Researcher: The target is the RNA polymerase sigma factor SigW from Eubacteriales: MEEQEFIKKLKTKDENAFIYMVDLYKKRILSLCCSYTTDYYEAEDLSQEVFISVFNNIDKFREDCSFSTYLYKITTSKCIDYTRKRSIKNFLTGLFTFSKESEQDIDEQNFIRQSIQSLPLNLKTPLVLYYYIGLTQKEIANVLNLPLKTVEGRIYRAKNKLKNIIETEVHFYAKQKR

The starting design is a 74-residue minibinder: MRPVDYQKQQFREFLKKELPGVKTPAEADDFFFKMIFKIQMLKLDLREATNSAEQSQELQEFFKEQALAFLKSQ

Co-folded model of the target and the binder:
């Protein structure tokens, strides 16, 4: 299906076009959301919010970029907003929650996911767009509305920080197995 | 075939395809990150195929060993 025809159908709220969009992008959007959430169910909820936002706002899409670029702009905006709101909520919950055990997510054993999640937000976002989605650094600059040099520097720093975290954990694992 | 066995197979195929092209330190650095993100995609695939905590832990241990093996080869 040609992209222009696809966008036209989305703008008319065609249910089959919406299902096709979700099927086409679901795995990529979910992988991005998993980088910003503490558990898989939060990631699923956030990804659903992304697709709902597209459905509700597609009539405002000016087609001045590809649909995938538009979708990644919405996804990163939602993920960043979610992260900021979660940080505030966790702080306030700590002030008002006296003694309550939180139920651990089955996905908390995912050290690599946790390592990516631990990155500063401004480093994490260009990194996950680069390696999960495969965007060029120039495309990432467009998605994030940042200078190319800024994106280059952030990806470089993100890679070094993530590598140090992962190498430290892998060496610790190897010593325990011995 | 269990879902975890399928994900291990997918990772071995990823390695077979990508490792021969890794010859320079710059290529090894880029491959390391490709591997890390491939690992995350395969863990997501497992999660969608099964709720088994035992299979999830088994896959996590497999990937830790693979990452260690790669780092030692550098």
């Amino acid at each position: 299906m040609e992209e222009q025809e696809f966008i036209k159908k989305l703008k008319t709220k065609d249910e089959n076009a919406f299902i096709y969009m979700v099927d086409l992008y679901k795995k990529r959007i979910l992988s991005l959301c998993c980088s910003y959430t503490t558990d898989y169910y939060e990631a699923e909820d956030l990804s659903q919010e992304v697709f709902i936002s597209v459905f509700n706002n597609i009539d405002k899409f000016r087609e001045d970029c590809s649909f995938s670029t538009y979708l990644y702009k919405i996804t990163t905006s939602k993920c960043i907003d979610y992260t900021r709101k979660r940080s505030i909520k966790n702080f306030l919950t700590g002030l008002f929650t006296f003694s309550k055990e939180s139920e651990q997510d089955i996905d908390e054993q995912n050290f690599i996911r946790q390592s990516i999640q631990s990155l500063p937000l401004n480093l994490k976002t260009p990194l996950v767009l680069y390696y999960y989605i495969g965007l060029t650094q120039k495309e990432i600059a467009n998605v994030l509305n940042l200078p190319l040099k800024t994106v280059e520097g952030r990806i470089y720093r993100a890679k070094n920080k993530l590598k140090n975290i992962i190498e430290t954990e892998v060496h610790f694992y190897a010593k325990q197995k011995r | 075939m269990r879902p975890v066995d399928y994900q291990k197979q997918q990772f071995r195929e990823f390695l077979k395809k990508e490792l021969p092209g890794v010859k320079t330190p710059a290529e090894a650095d880029d491959f390391f990150f490709k591997m890390i993100f491939k690992i995350q995609m395969l863990k997501l695939d497992l999660r969608e195929a099964t709720n088994s905590a035992e299979q999830s832990q088994e896959l996590q241990e497999f990937f830790k060993e693979q990452a260690l093996a790669f780092l030692k080869s550098q």

How does it sit?

Modeller: The structures and outcomes discussed here are computed predictions, plausible but unverified by measurement. The binder's second helix supplies most of the interface, with F33 and F37 against target Y131 and nearby hydrophobic residues. Its third helix lies along target V170, Y173 and A174. This design is our first reference, and any better mutant replaces it.

Researcher: Take D30→M with E61→L. Binder D30 hydrogen-bonds to target Y131, and E61 to target Y173. I claim mutant and reference bind about equally. True or false?

Modeller: False; predicted binding is far worse. The mutant has no reliable placement on the target. Losing the hydrogen bonds may matter, but this pair cannot separate the two effects.

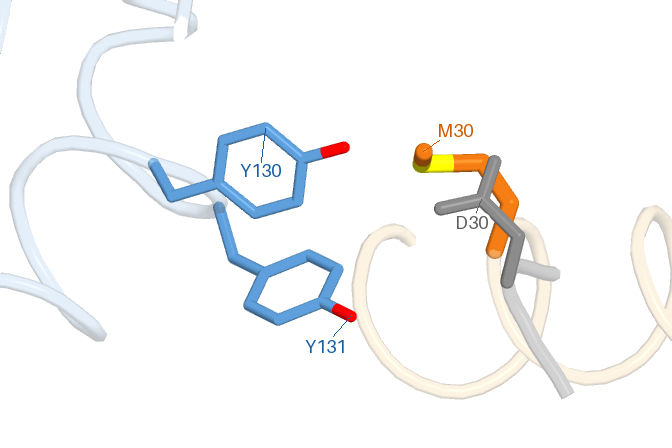
Binder D30→M near target Y130 and Y131, with the old side chain gray, the new one orange and target residues blue. Throughout, dashed lines are the polar contacts of just the one model drawn; only those that persist from model to model count as bonds in the text.

Researcher: Binder I39, in the second helix, rests against target I112. Is I39→A deleterious?

Modeller: No, it is predicted to be highly advantageous, and becomes the reference. Alanine makes no steady target contact, while binder F37 gains target L162 and Q40 loses target R113. A smaller side chain may let the helix seat better.

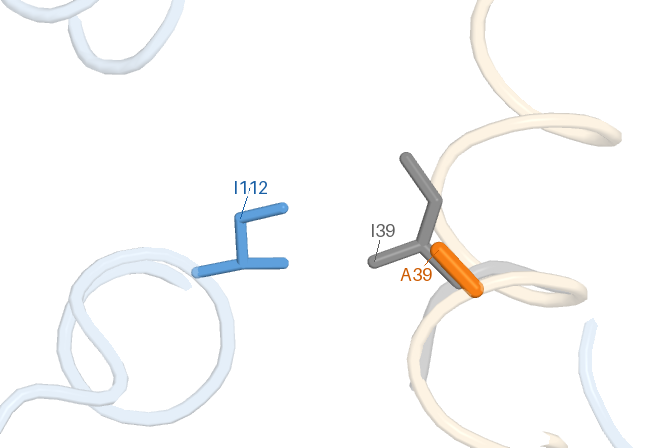
Binder I39→A beside target I112.

Researcher: Binder D45 forms a salt bridge with target K27, while S52, in a loop, has no lasting contact. Does D45→Q with S52→L improve binding?

Modeller: No, modelled binding is far worse. Glutamine only grazes target K27, and the leucine stays off the interface. The lost charge pairing is a plausible cause, though the loop mutation could contribute.

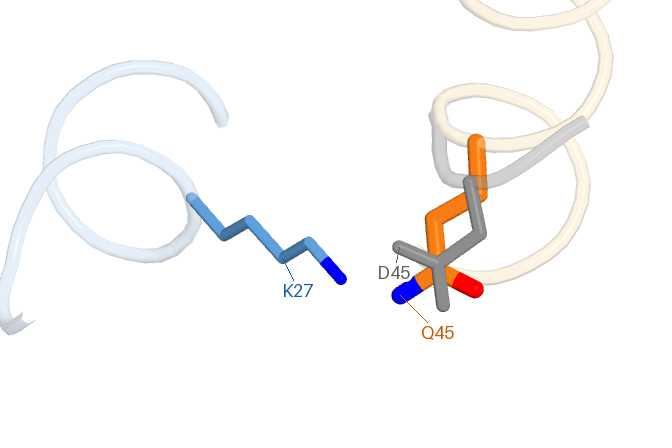
Binder D45→Q beside target K27.

Researcher: Binder Q40 hydrogen-bonds to target N110 and touches I112 and Y132. Would Q40→Y bind any differently?

Modeller: Essentially no differently, by prediction, so glutamine stays. The tyrosine hydrogen-bonds to target S35 and the backbone of S31, and meets I112, R113 and I116. Losses elsewhere, including binder F37 against target L162, may offset those gains.

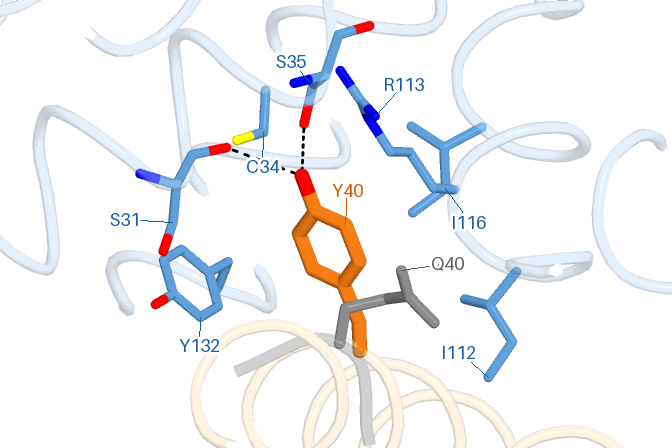
Binder Q40→Y among target S31, S35, I112, R113 and I116.

Researcher: Binder K43 pairs with target D107. Binder R47 touches target Y40 and I106, hydrogen-bonds to Y41 and pairs with D105. K43→G with R47→K binds about like the reference: true or false?

Modeller: False; computed binding is far worse, with no dependable pose. Glycine removes a salt bridge and may loosen the helix, while lysine lacks arginine's broad hydrogen-bonding group. Either could be responsible.

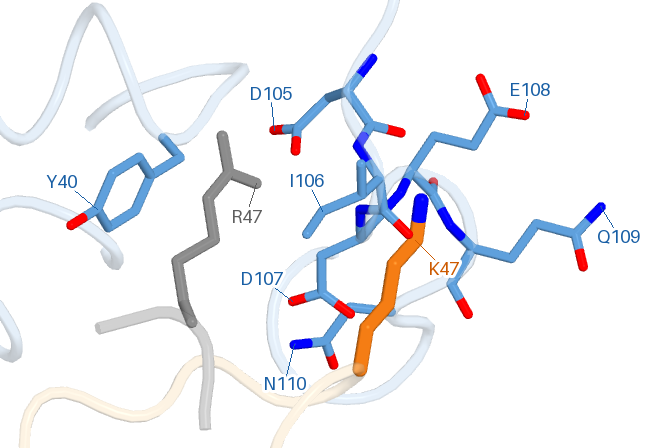
Binder R47→K, overlaid on the earlier design's pose, near target Y40, D105, I106 and D107.

Researcher: Is D30→V alone deleterious, at the position that hydrogen-bonds to target Y131?

Modeller: Yes, strongly so in the predictions. Valine finds no stable partner, and binder K34 also loses target Y131. As with methionine earlier, a nonpolar side chain probably cannot replace the bond to the tyrosine.

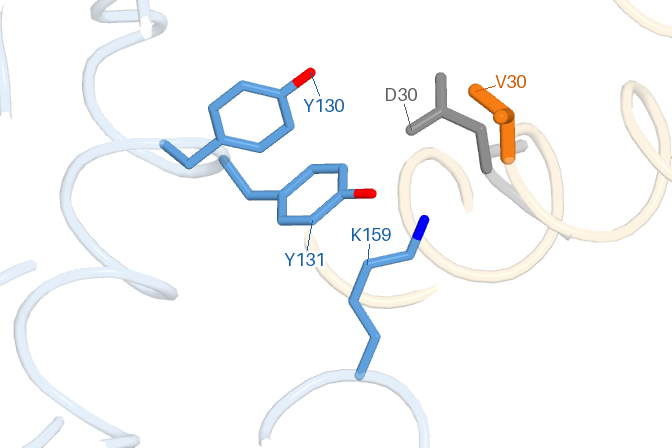
Binder D30→V near target Y130, Y131 and K159.

Researcher: Binder F37 nestles among target I116, L127, V128, Y131, Y132 and L162. Does F37→S improve binding?

Modeller: No, predicted binding falls sharply. Serine hydrogen-bonds to the backbone of target Y131 and touches Y132, but is probably too small and polar for this hydrophobic pocket.

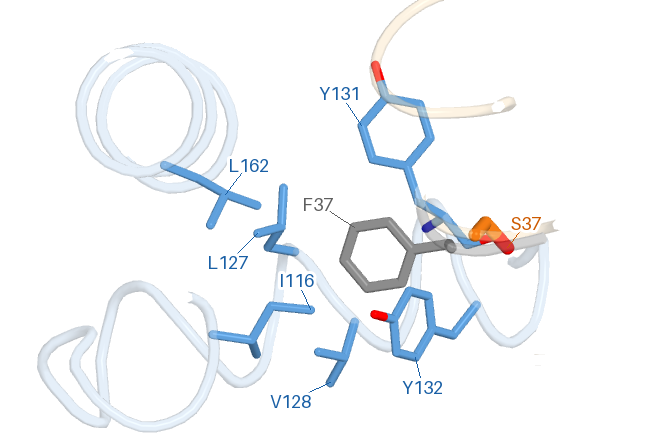
Binder F37→S among target I116, L127, V128, Y131, Y132 and L162.

Researcher: One helical turn away, binder F33 lies against target Y131, K159, L162 and K163. Would F33→K change binding?

Modeller: Yes, it is expected to bind far more weakly, and no convincing pose emerges. Putting a positive charge beside two target lysines, while removing the ring, is probably unfavorable.

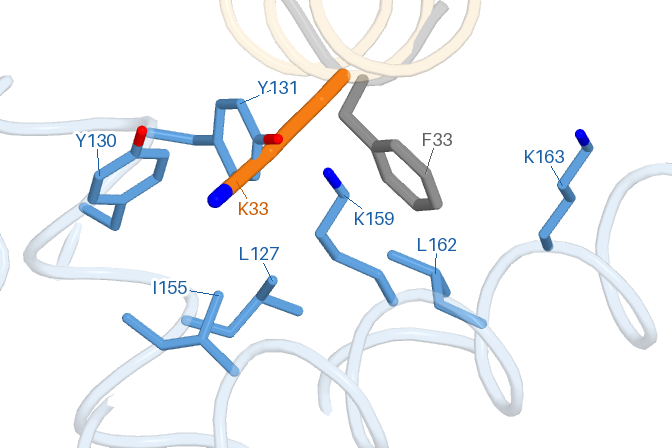
Binder F33→K, overlaid on the earlier design's pose, near target Y131, K159, L162 and K163.

Researcher: Binder F32 touches target K163 and I166, and R47 engages the patch around target Y40 and D105. Suppose F32→V with R47→K binds about as well as the reference. Is that true?

Modeller: No, it is predicted to bind far worse. Valine loses the ring's contacts, and lysine merely brushes target Y40. Both may lack reach, but neither mutation is assessed alone.

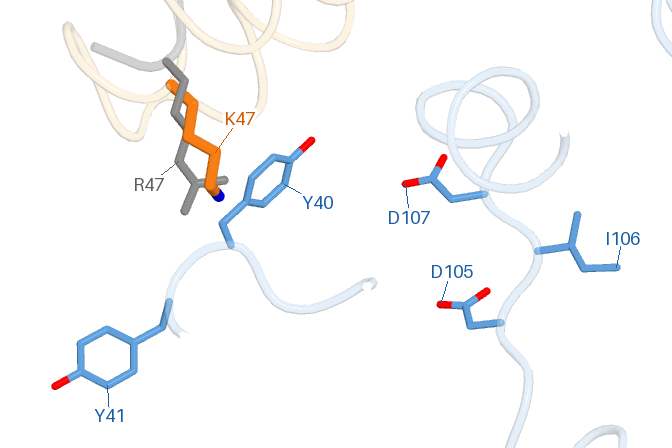
Binder R47→K near target Y40, Y41, D105 and I106.

Researcher: In the third helix, binder S56 hydrogen-bonds to target D107. Is S56→R deleterious?

Modeller: Yes, modelled binding is worse. Despite its complementary charge, arginine makes no lasting contact, and binder K43 loses its salt bridge to target D107. The site may suit a short polar group.

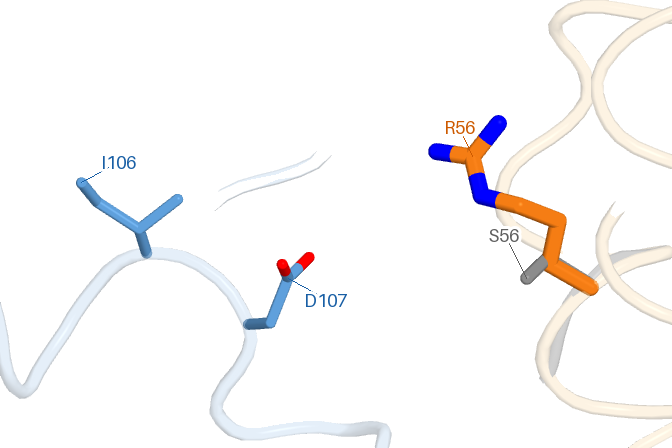
Binder S56→R near target I106 and D107.

Researcher: Further along that helix, binder K64 leans on target Y173. Does K64→L improve binding?

Modeller: Yes, predicted binding improves, and the mutation joins I39→A in the reference. Leucine keeps target Y173 and adds I112, while binder Q60 gains target N110. A nonpolar side chain seems better matched to this largely hydrophobic patch.

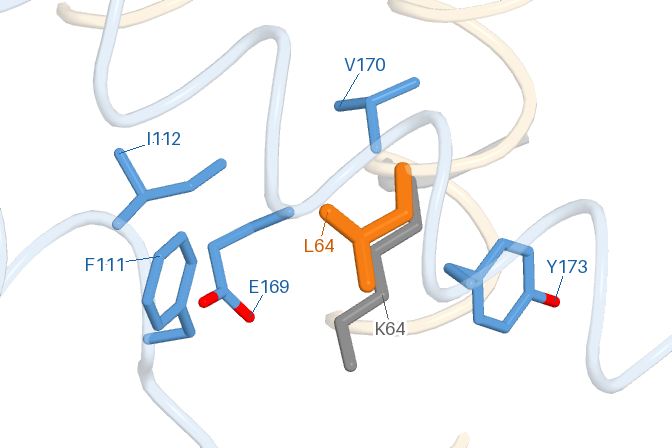
Binder K64→L among target F111, I112, E169, V170 and Y173.

Researcher: Binder Q40 still hydrogen-bonds to target N110, and L44 touches target L30, S31 and Y40. Would Q40→L with L44→H bind differently?

Modeller: Yes, far more weakly, by prediction. The new leucine touches target I112, R113 and Y132 without that hydrogen bond, and histidine loses target S31. Position 40 may need a polar group, which tyrosine also offers, or histidine may fit poorly at 44.

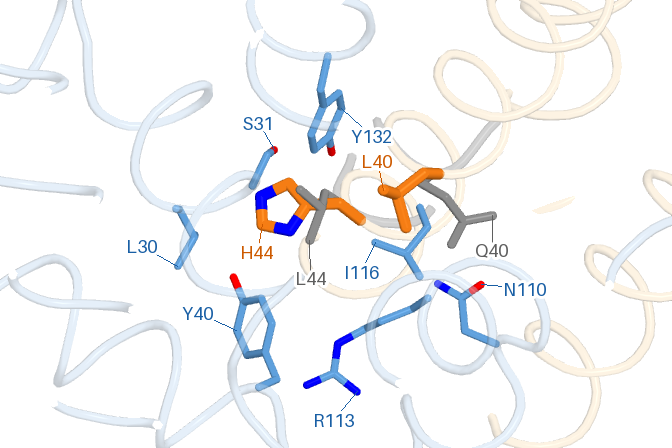
Binder Q40→L and L44→H near target L30, S31, Y40, N110 and Y132.

Researcher: Return to binder F33, against target Y131, K159, L162 and K163. F33→A roughly matches the reference: true or false?

Modeller: False; computed binding is far worse. Alanine retains target Y131 and K159 but loses L162 and K163. Together with the lysine mutant, this suggests the site needs hydrophobic bulk.

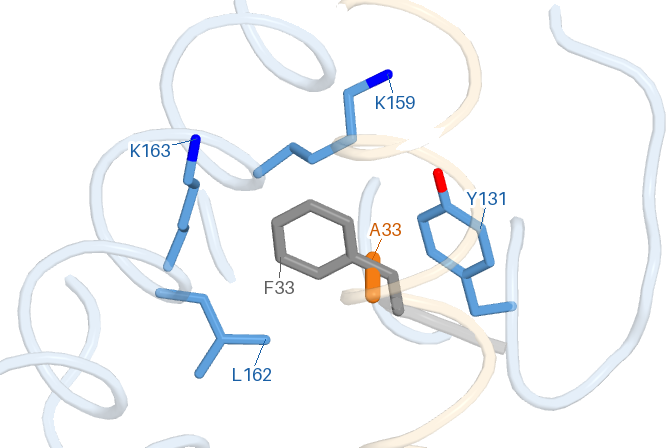
Binder F33→A among target Y131, K159, L162 and K163.

Researcher: Is F37→P deleterious, where the ring occupies the pocket around target V128 and Y131?

Modeller: Yes, the predicted loss is large, with no trustworthy pose. Proline removes the ring and cannot donate a backbone hydrogen bond, so it may also distort the helix.

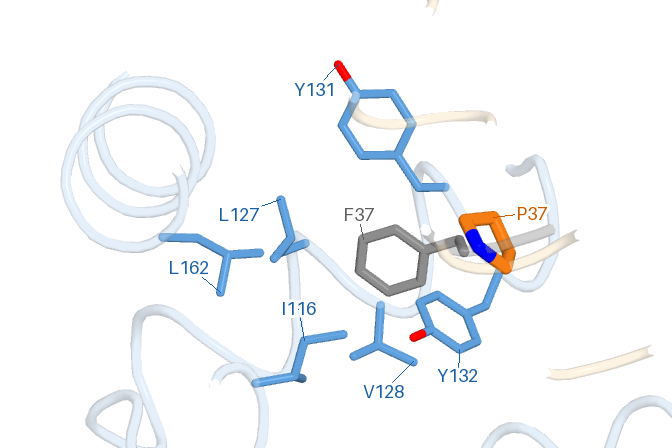
Binder F37→P near target I116, V128, Y131 and Y132.

Researcher: Binder K43 now touches target N110, while L59, in the third helix, has no steady contact. Does K43→L with L59→F improve binding?

Modeller: Yes, modelled binding is better, and both enter the reference. Binder L43 meets target I112, and Q40 gains target I116 while losing Y132. Binder F59 stays off the target. The new hydrophobic packing may help, but an effect of F59 within the binder is also possible.

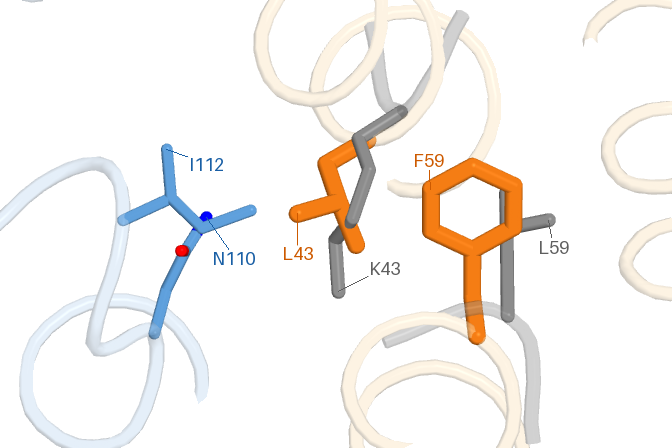
Binder K43→L and L59→F, with target N110 and I112.

Researcher: Binder L64 now contacts target F111, E169, V170 and Y173. Would L64→M make a difference?

Modeller: Essentially none to predicted binding, so leucine stays. Methionine keeps all those partners except E169, suggesting that either nonpolar chain covers the patch.

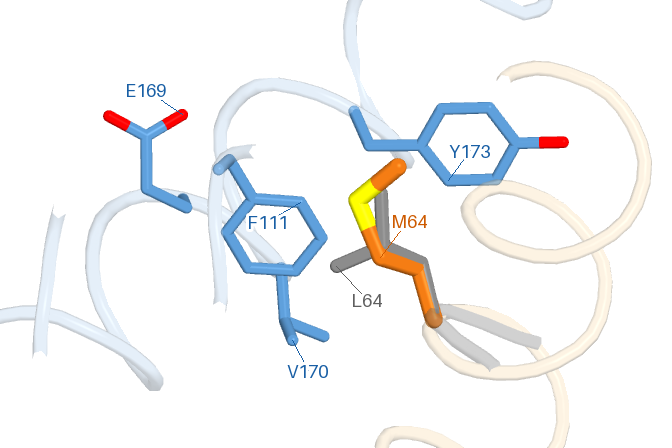
Binder L64→M among target F111, E169, V170 and Y173.

Researcher: Binder D29 forms salt bridges with target K159 and K163. I claim D29→N and the reference bind about equally. True or false?

Modeller: True, as predicted here, and the reference keeps aspartate. Asparagine hydrogen-bonds to target K163. The salt bridges may add little beyond what a neutral polar contact provides.

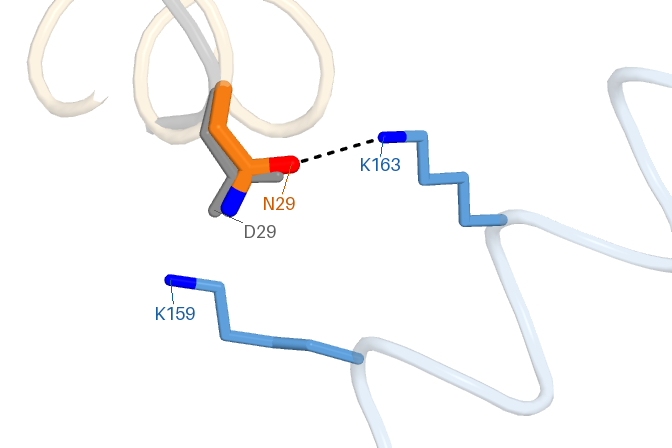
Binder D29→N beside target K159 and K163.

Researcher: Binder F37 still fills its pocket, reaching target L127, V128 and L162. Is F37→M deleterious?

Modeller: Yes, expected binding is far worse. Methionine touches target I116, Y131 and Y132 but misses the residues you name. Hydrophobicity alone seems insufficient without the ring's size and shape.

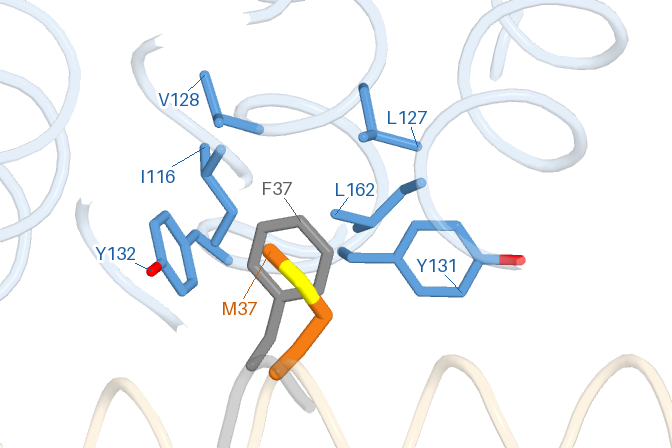
Binder F37→M among target I116, L127, V128, Y131, Y132 and L162.

Researcher: Which design is best overall?

Modeller: The one carrying I39→A, K43→L, L59→F and K64→L, which has a confidently modelled interface and is predicted to bind far better than the start: MRPVDYQKQQFREFLKKELPGVKTPAEADDFFFKMIFKAQMLLLDLREATNSAEQSQEFQEFFLEQALAFLKSQ

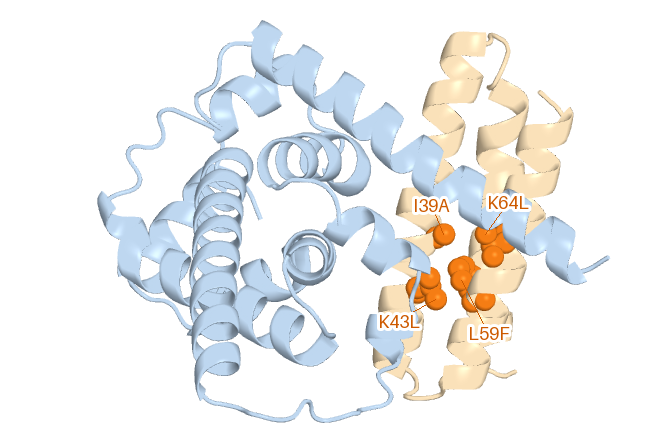
The whole final complex, with the target pale blue, the binder pale orange and side chains that differ from the start as orange spheres.

Researcher: What does this target want from a binder?

Modeller: The predictions favor phenylalanines at binder positions 33 and 37, aspartate at 30 to hydrogen-bond with target Y131, and serine over arginine at 56. They prefer a small residue at 39 and leucine or methionine at 64, with L43 and F59 supported only as a pair. Position 29 accepts aspartate or asparagine, and 40 glutamine or tyrosine.

They also favor keeping binder F32, L44, D45 and R47, though that evidence comes from double mutants. Above all, they argue against shrinking either central phenylalanine, putting a positive charge at 33 or proline at 37, and making position 30 nonpolar.